The target, a DUF4180 domain-containing protein from Hyphomicrobiales, presents a site where aromatic side chains lie among charged and polar groups on helices and loops. A binder has to cover the rings without leaving their polar neighbours cut off from water and unpaired. Nothing here is measured: structures and outcomes alike are computed predictions.

Target sequence: MPDLVFDPDGPIIARDGDVNDFISAGWDAGADRLVIPVSRLAPEFFKLSTGLAGAVLQKCTNYNFRVAIVGDIAVHTDKSGPLRDFVYESNKRGDVRFVASMGEL

Starting nanobody (VHH): QVQLVESGGGLVQAGGSLRLSCAASGSISSIVMMGWYRQAPGKQRELVAAIFGSGILDYADSVKGRFTISRDNAKNTVYLQMNSLKPGDTAVYYCNLLTLSRGRKYQYWGQGTQVTVSS

The two are predicted to dock like this:
């Protein structure tokens, strides 16, 4: 099942509803996994208390997608133990992966 | 082939109600989601409401409490009950169907039905 890799340039996901266009594109492409560059995510995504990550990722799962988030997130994980734990557990399950580069997929 | 037939749009005064229907026909495999998007002139389309095969519901914040999506599984038909309509709800409403067939994802769109809410 193919990946759909999104361009690093484009509209930012800052609200749960912003992911709907990614989902629609994924269905049109017949993709199994949405590959989303970190540059397409608002910084609030990486602040767990906002609920944005949970909402966005759950919606992708509801629409039968796996997710890969690609890019350097050290600026966020260095400041937040809870985020570091979340990323570690997410990578362990594998349905949502956080990776530094495309080569890791 | 899958066909989506929409009905129920029209002109209504603010505060009024409309009920949209969308019937799916043809060779329909496993339905993942049926729902409604809308697009007003000069704006991006937006999800209004979705009902998943699992029963999970999703509504845009702007319509929560006013719109209700429901489904008749026997008829593969989805309904959108729109109450307390506002001029900002004016748009073309599109039926959207997501299916799986032999592990492949398929997306279908209706032709759209105009909803116009006058002040």
């Amino acid at each position: 099942m193919p990946d759909l890799v999104f361009d690093p340039d484009g509209p930012i996901i800052a609200r749960d509803g912003d992911v709907n266009d990614f989902i629609s594109a994924g269905w049109d492409a017949g993709a199994d996994r949405l590959v989303i560059p970190v540059s397409r995510l608002a910084p609030e995504f990486f602040k767990l208390s906002t609920g944005l990550a949970g909402a966005v990722l759950q919606k992708c799962t509801n629409y039968n997608f796996r997710v890969a988030i690609v890019g350097d997130i050290a600026v966020h994980t260095d400041k937040s133990g809870p985020l570091r734990d979340f990323v570690y557990e997410s990578n362990k399950r594998g349905d949502v992966r956080f990776v530094a580069s495309m080569g890791e997929l | 082939q899958v066909q989506l037939v929409e009905s129920g749009g029209g002109l209504v005064q603010a505060g009024g109600s409309l009920r949209l229907s969308c019937a799916a026909s043809g060779s329909i495999s496993s339905i993942v989601m049926m729902g409604w998007y809308r697009q007003a002139p000069g704006k991006q389309r937006e999800l209004v409401a979705a009902i998943f095969g699992s029963g999970i519901l999703d509504y845009a914040d702007s319509v929560k409490g006013r719109f209700t999506i429901s489904r008749d599984n026997a008829k593969n038909t989805v309904y959108l009950q729109m109450n307390s309509l506002k001029p900002g709800d004016t748009a073309v409403y599109y039926c959207n169907l997501l299916t799986l067939s032999r592990g492949r994802k398929y997306q279908y769109w209706g032709q759209g039905t105009q909803v116009t809410v006058s002040s």

Residues are numbered sequentially along each chain, not by an antibody scheme. Each step modifies the parent sequence, the best design so far.

## Step 1: Y106F

Y106F removes a hydroxyl from a CDR3 residue that only grazes target W27. Predicted binding is essentially unchanged, and the parent sequence stays. The phenylalanine is just as peripheral, suggesting that the hydroxyl contributes little.

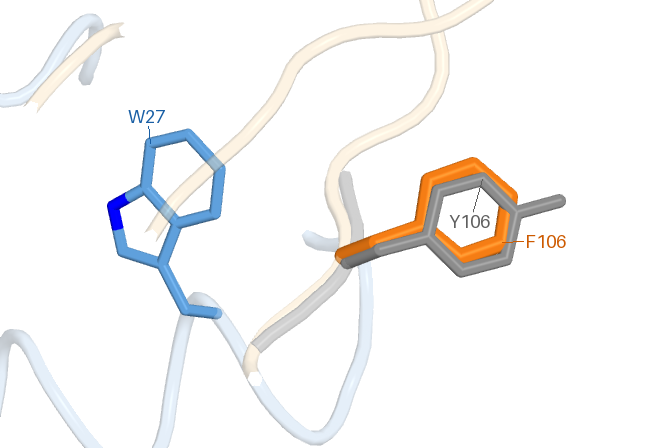
Y106F beside target W27, with the old side chain gray, the new one orange and target residues blue. Throughout, dashed lines are the polar contacts of just the one model drawn; the description keeps to bonds found in a majority of the models.

## Step 2: F52Y, L100W and G103A

In CDR2, F52 rests against target N62 and Y63; in CDR3, L100 lies on target W27 and G103 has no lasting contact. The variant scores far below the parent sequence and is dropped. It cannot be placed reliably on the target. Crowding by larger side chains is plausible, but no single substitution can be blamed.

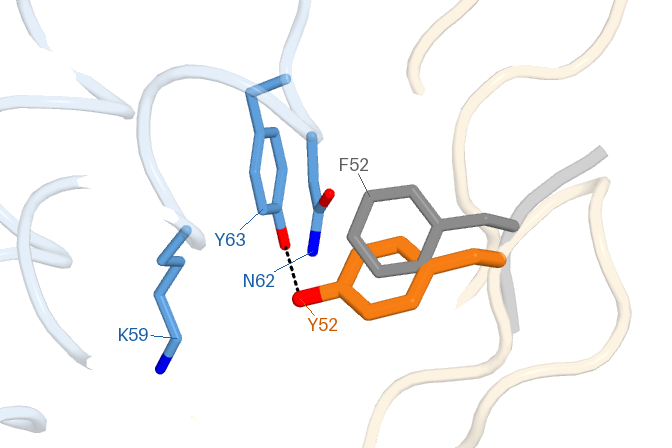
F52Y with target K59, N62 and Y63.

## Step 3: K105L and Q107W

CDR3's K105 touches target W27, N64 and F65 and hydrogen-bonds to the A31 and N64 backbone. Nearby Q107 touches target W27 and hydrogen-bonds to S24 and D28. Predicted affinity decreases sharply, and both original residues stay. No dependable binding geometry emerges, perhaps because the hydrophobic replacements cannot reproduce those hydrogen bonds.

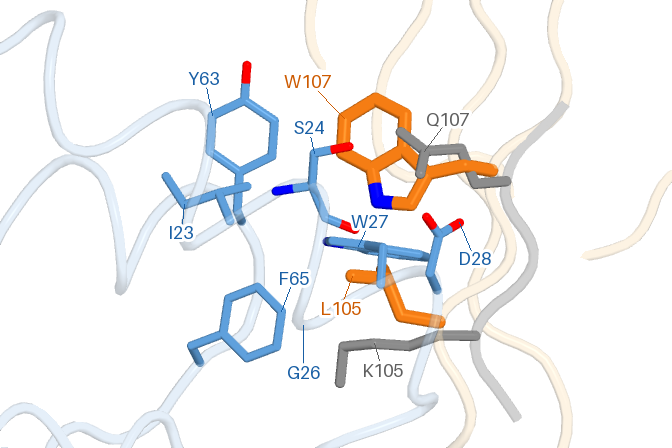
K105L and Q107W laid onto the earlier pose, with target residues including S24, W27, D28 and F65.

## Step 4: Y106V

Y106V removes the CDR3 ring that brushes target W27. The variant scores about level with the parent sequence and is not kept. Valine makes the same glancing contact, so the ring appears dispensable.

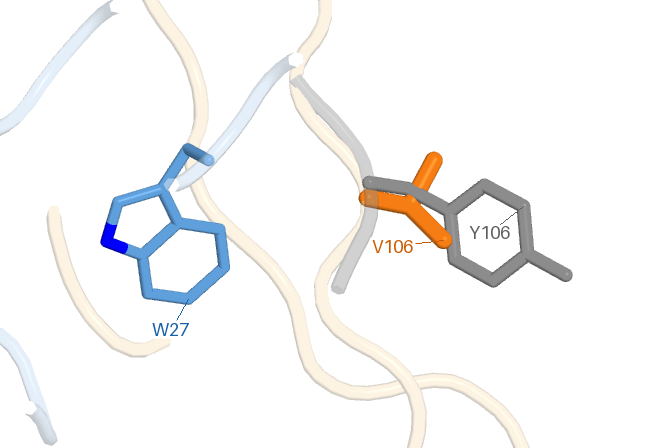
Y106V beside target W27.

## Step 5: Y106D and Q107L

These CDR3 substitutions replace the peripheral Y106 and the glutamine bonded to target S24 and D28. Predicted binding is reduced, and the pair is dropped. D106 has no steady contact, while L107 touches target W27 without the hydrogen bonds. The binder shifts: its Y37 meets target W27 and its A50 and D58 meet target Y63, while its V32, R45 and L47 lose contacts. The missing bonds may be responsible, though the new charge could contribute.

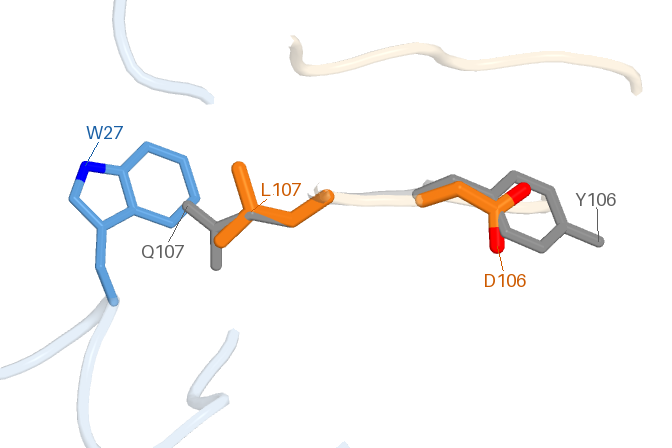
Q107L and Y106D near target W27, with the old binder laid onto the new pose.

## Step 6: F52M

F52M exchanges the CDR2 ring lying against target N62 and Y63 for a flexible thioether. Predicted affinity increases, and this becomes the parent sequence. Methionine keeps both partners; it may fit them more easily, but the contacts alone do not explain the gain.

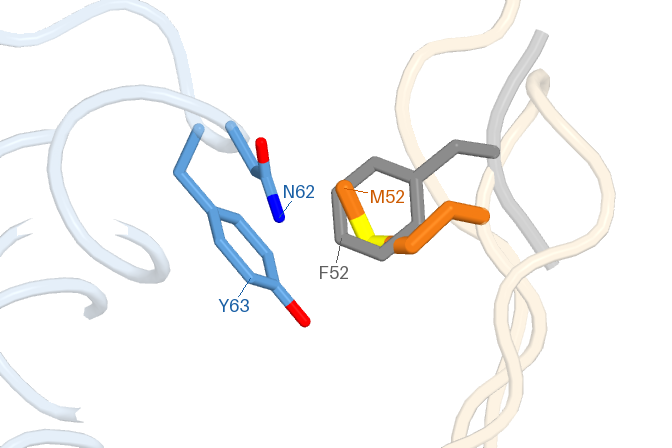
F52M against target N62 and Y63.

## Step 7: L57T

L57T puts a small polar residue at a CDR2 position with no stable target contact. Predicted binding is about the same, so the parent sequence stands. Threonine also stays clear, and a salt bridge between binder D61 and target R15 disappears at little apparent cost.

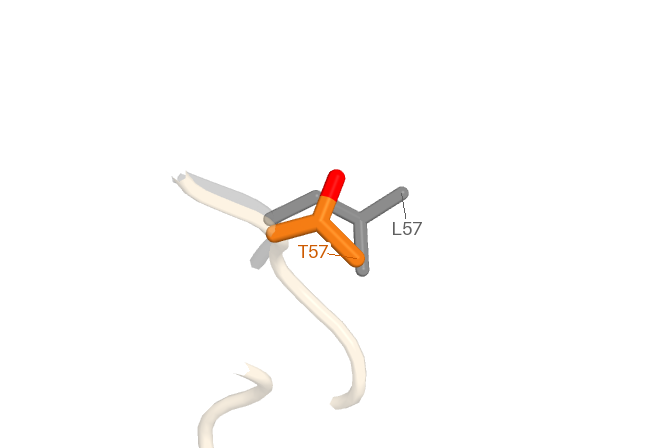
L57T, with no target residue close enough to draw.

## Step 8: L98K and T99V

In CDR3, L98 sits against target W27 and Y63, while T99 only skims W27. The double substitution scores above the parent sequence and is carried forward. K98 still meets both rings, and V99 remains marginal. Binder V32 gains target Y63, while binder R45, L47 and L100 lose target S24, N20 and W27, respectively. Lysine can offer aromatic rings both a hydrocarbon stem and a cation, which may help, but its effect is not separated from valine's.

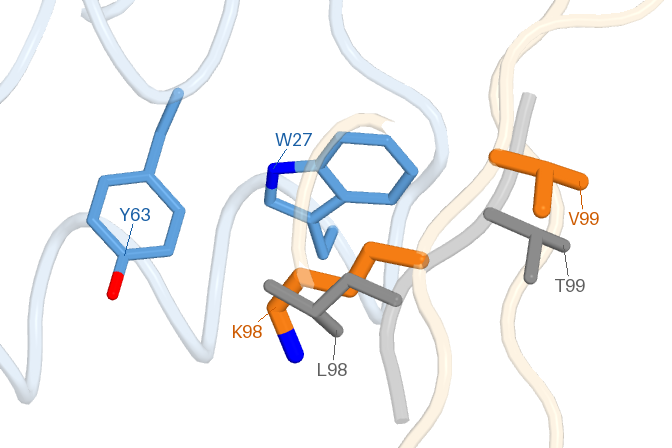
L98K and T99V with target W27 and Y63.

## Step 9: A50D

A50D adds a carboxylate where CDR2 lightly brushes target Y63. Predicted affinity decreases, and alanine stays. D50 touches and hydrogen-bonds to that tyrosine, but binder V32 loses contact with it. Stripping water from the charge probably costs more than the bond returns.

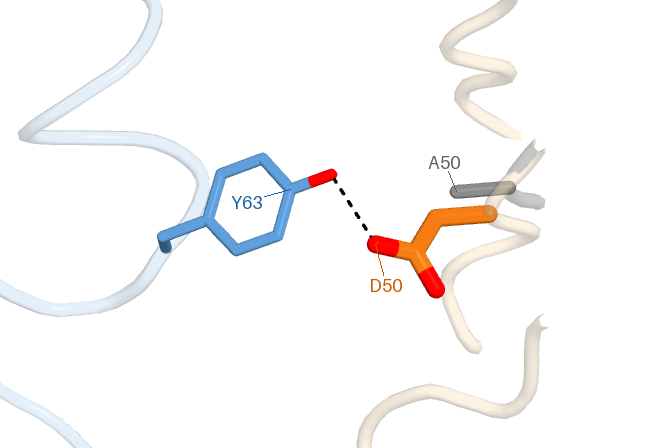
A50D beside target Y63.

## Step 10: K105Y

K105Y replaces the CDR3 lysine bonded to the target backbone at A31 and N64. Predicted binding is greatly reduced, and the substitution is discarded. Tyrosine touches target M1, W27 and N64 but loses F65 and both backbone bonds. This suggests that the target loop suits a slender side chain ending in a charged hydrogen-bond donor.

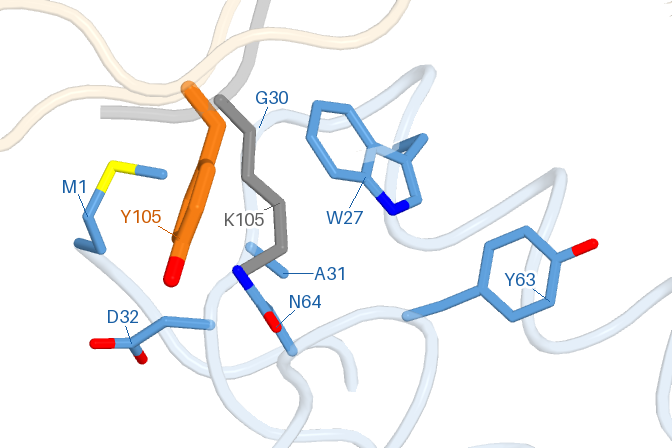
K105Y with target residues including M1, W27, A31 and N64.

## Step 11: L100N, G103L and Q107R

Within CDR3, L100 now lies against target N64, G103 is free, and Q107 touches target W27 and bonds to D28. Together the substitutions score far below the parent sequence, which is retained. R107 forms a salt bridge with target D28, but N100 merely grazes target W27 and N64, and L103 grazes target M1. Lost leucine packing or arginine's bulk may outweigh the new charge pair.

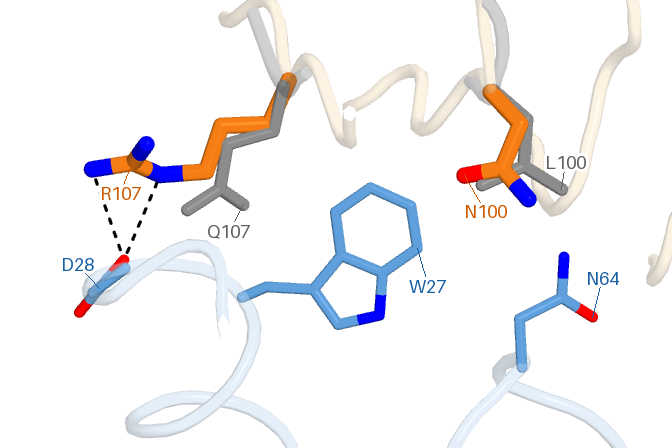
Q107R and L100N with target W27, D28 and N64.

## Step 12: A50V, K98F and Y106V

K98 in CDR3 contacts target W27 and Y63, whereas binder A50 and Y106 only skirt these rings. Predicted affinity decreases steeply, and nothing is kept. F98 meets both rings, the valines remain marginal, and binder V32 loses target Y63. Since Y106V alone was neutral earlier, the likelier causes are a rigid, uncharged ring at 98 or branching at 50.

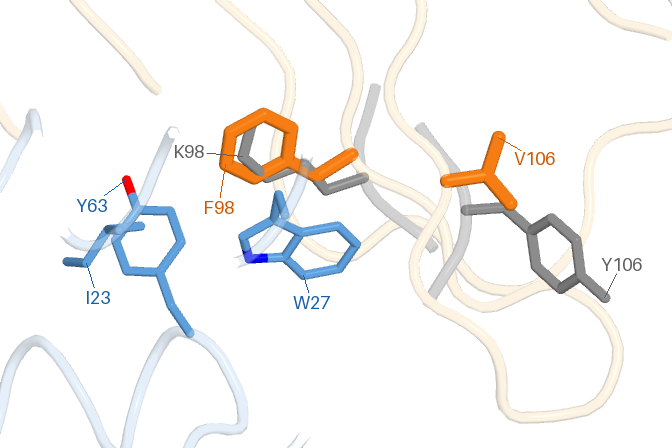
K98F and Y106V with target I23, W27 and Y63.

## Step 13: V32Y, I56T and L100Q

CDR1's V32 contacts target W27 and Y63, CDR2's I56 brushes target N62, and CDR3's L100 rests on target N64. The variant scores far below the parent sequence and is set aside. Y32 additionally reaches target N64, Q100 hydrogen-bonds to it, and T56 stays marginal, but binder M52 loses target N62. The larger ring may disturb neighbouring packing, though its effect is not isolated.

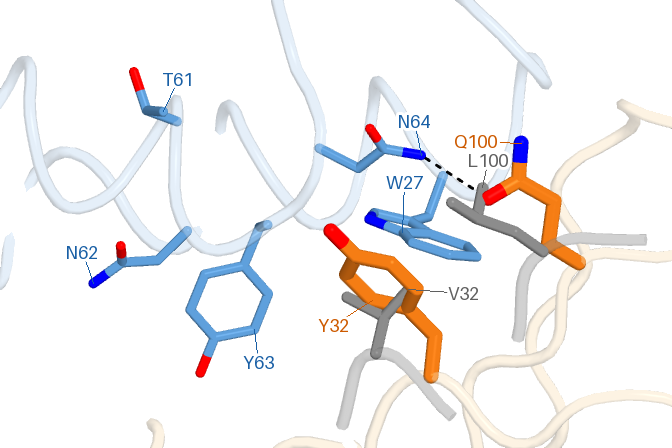
V32Y and L100Q with target W27, T61, N62, Y63 and N64.

## Step 14: G103H

G103H adds a side chain at a CDR3 position with no persistent target contact. Predicted binding is effectively unchanged, and glycine stays. Histidine finds no partner either, and probably faces solvent.

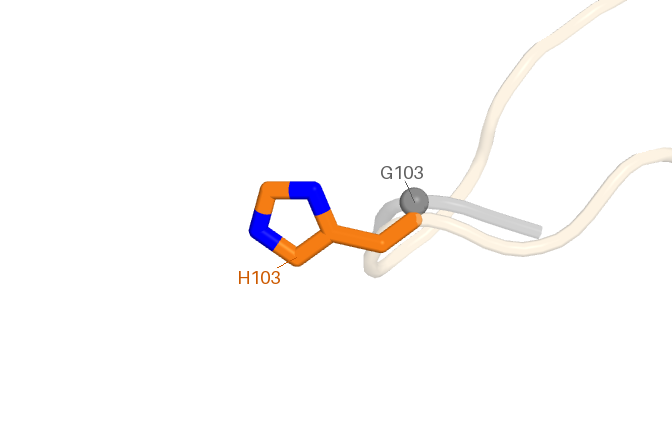
G103H, with no target residue near enough to show.

## Step 15: M52F, I56V and L57T

In CDR2, M52 contacts target N62 and Y63, I56 skims that asparagine, and L57 lies clear. Predicted binding is improved, and all three substitutions enter the parent sequence. Their contacts remain much the same, while binder D58 approaches the like-charged target D16, so the contacts offer no explanation. Methionine outscored phenylalanine earlier and L57T alone was neutral, which points tentatively to I56V or to a dependence on the surrounding sequence.

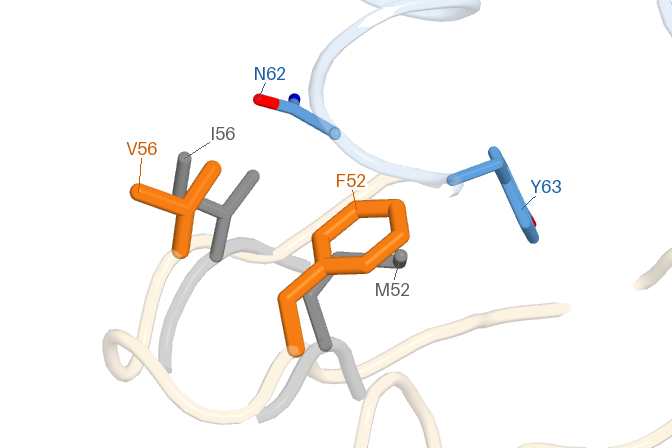
M52F and I56V with target N62 and Y63.

## Step 16: V32N

V32N puts an amide where CDR1 meets target W27 and Y63. Predicted affinity decreases greatly, so valine is retained. N32 keeps only the tryptophan contact, although binder D58 gains a hydrogen bond to target Y63 and moves away from target D16. The likely cost is the loss of compact nonpolar cover across both rings.

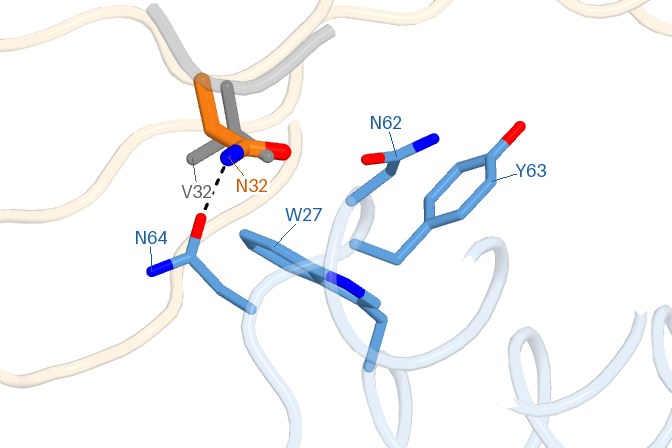
V32N with target W27, N62, Y63 and N64.

## The resulting design

The best design comes from step 15. It carries I56V, L57T, L98K and T99V, with F52 restored, and scores far above the start with a confidently predicted interface.

Final sequence: QVQLVESGGGLVQAGGSLRLSCAASGSISSIVMMGWYRQAPGKQRELVAAIFGSGVTDYADSVKGRFTISRDNAKNTVYLQMNSLKPGDTAVYYCNLKVLSRGRKYQYWGQGTQVTVSS

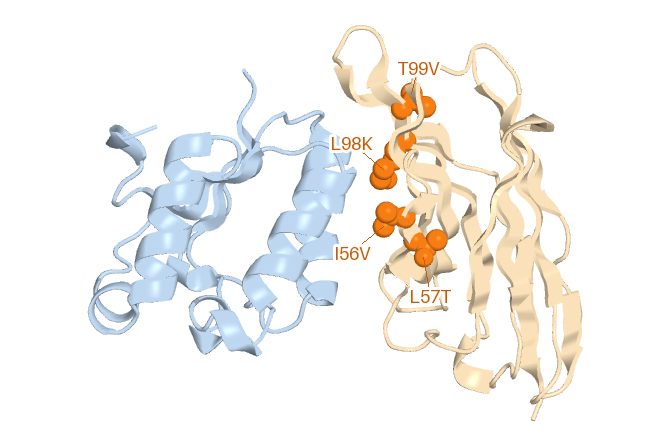
The final complex, with the target pale blue, the binder pale orange and side chains that differ from the start as orange spheres.

The predictions favor covering target W27 and Y63 with a compact hydrophobe at binder position 32 and lysine at 98, the latter introduced together with V99. Binder M33, never varied, also contacts target Y63. Position 52 takes phenylalanine or methionine against target N62 and Y63. Leucine at 100 meets target N64, though its replacements were tested only in combination.

Around this core, the predictions favor specific polar partners: binder K105 for the target backbone at A31 and N64, and binder Q107 for target D28. Binder D58 and D61 form modelled salt bridges with target K59 and R15, but neither was substituted. Positions 103 and 106 tolerate the single substitutions tried. The clearest things to avoid are an amide at 32, a carboxylate at 50 and tyrosine at 105; combinations placing aromatic rings at 32, 98, 100 or 107 also fare poorly. An added hydrogen bond or salt bridge does not ensure better predicted binding when existing packing is lost.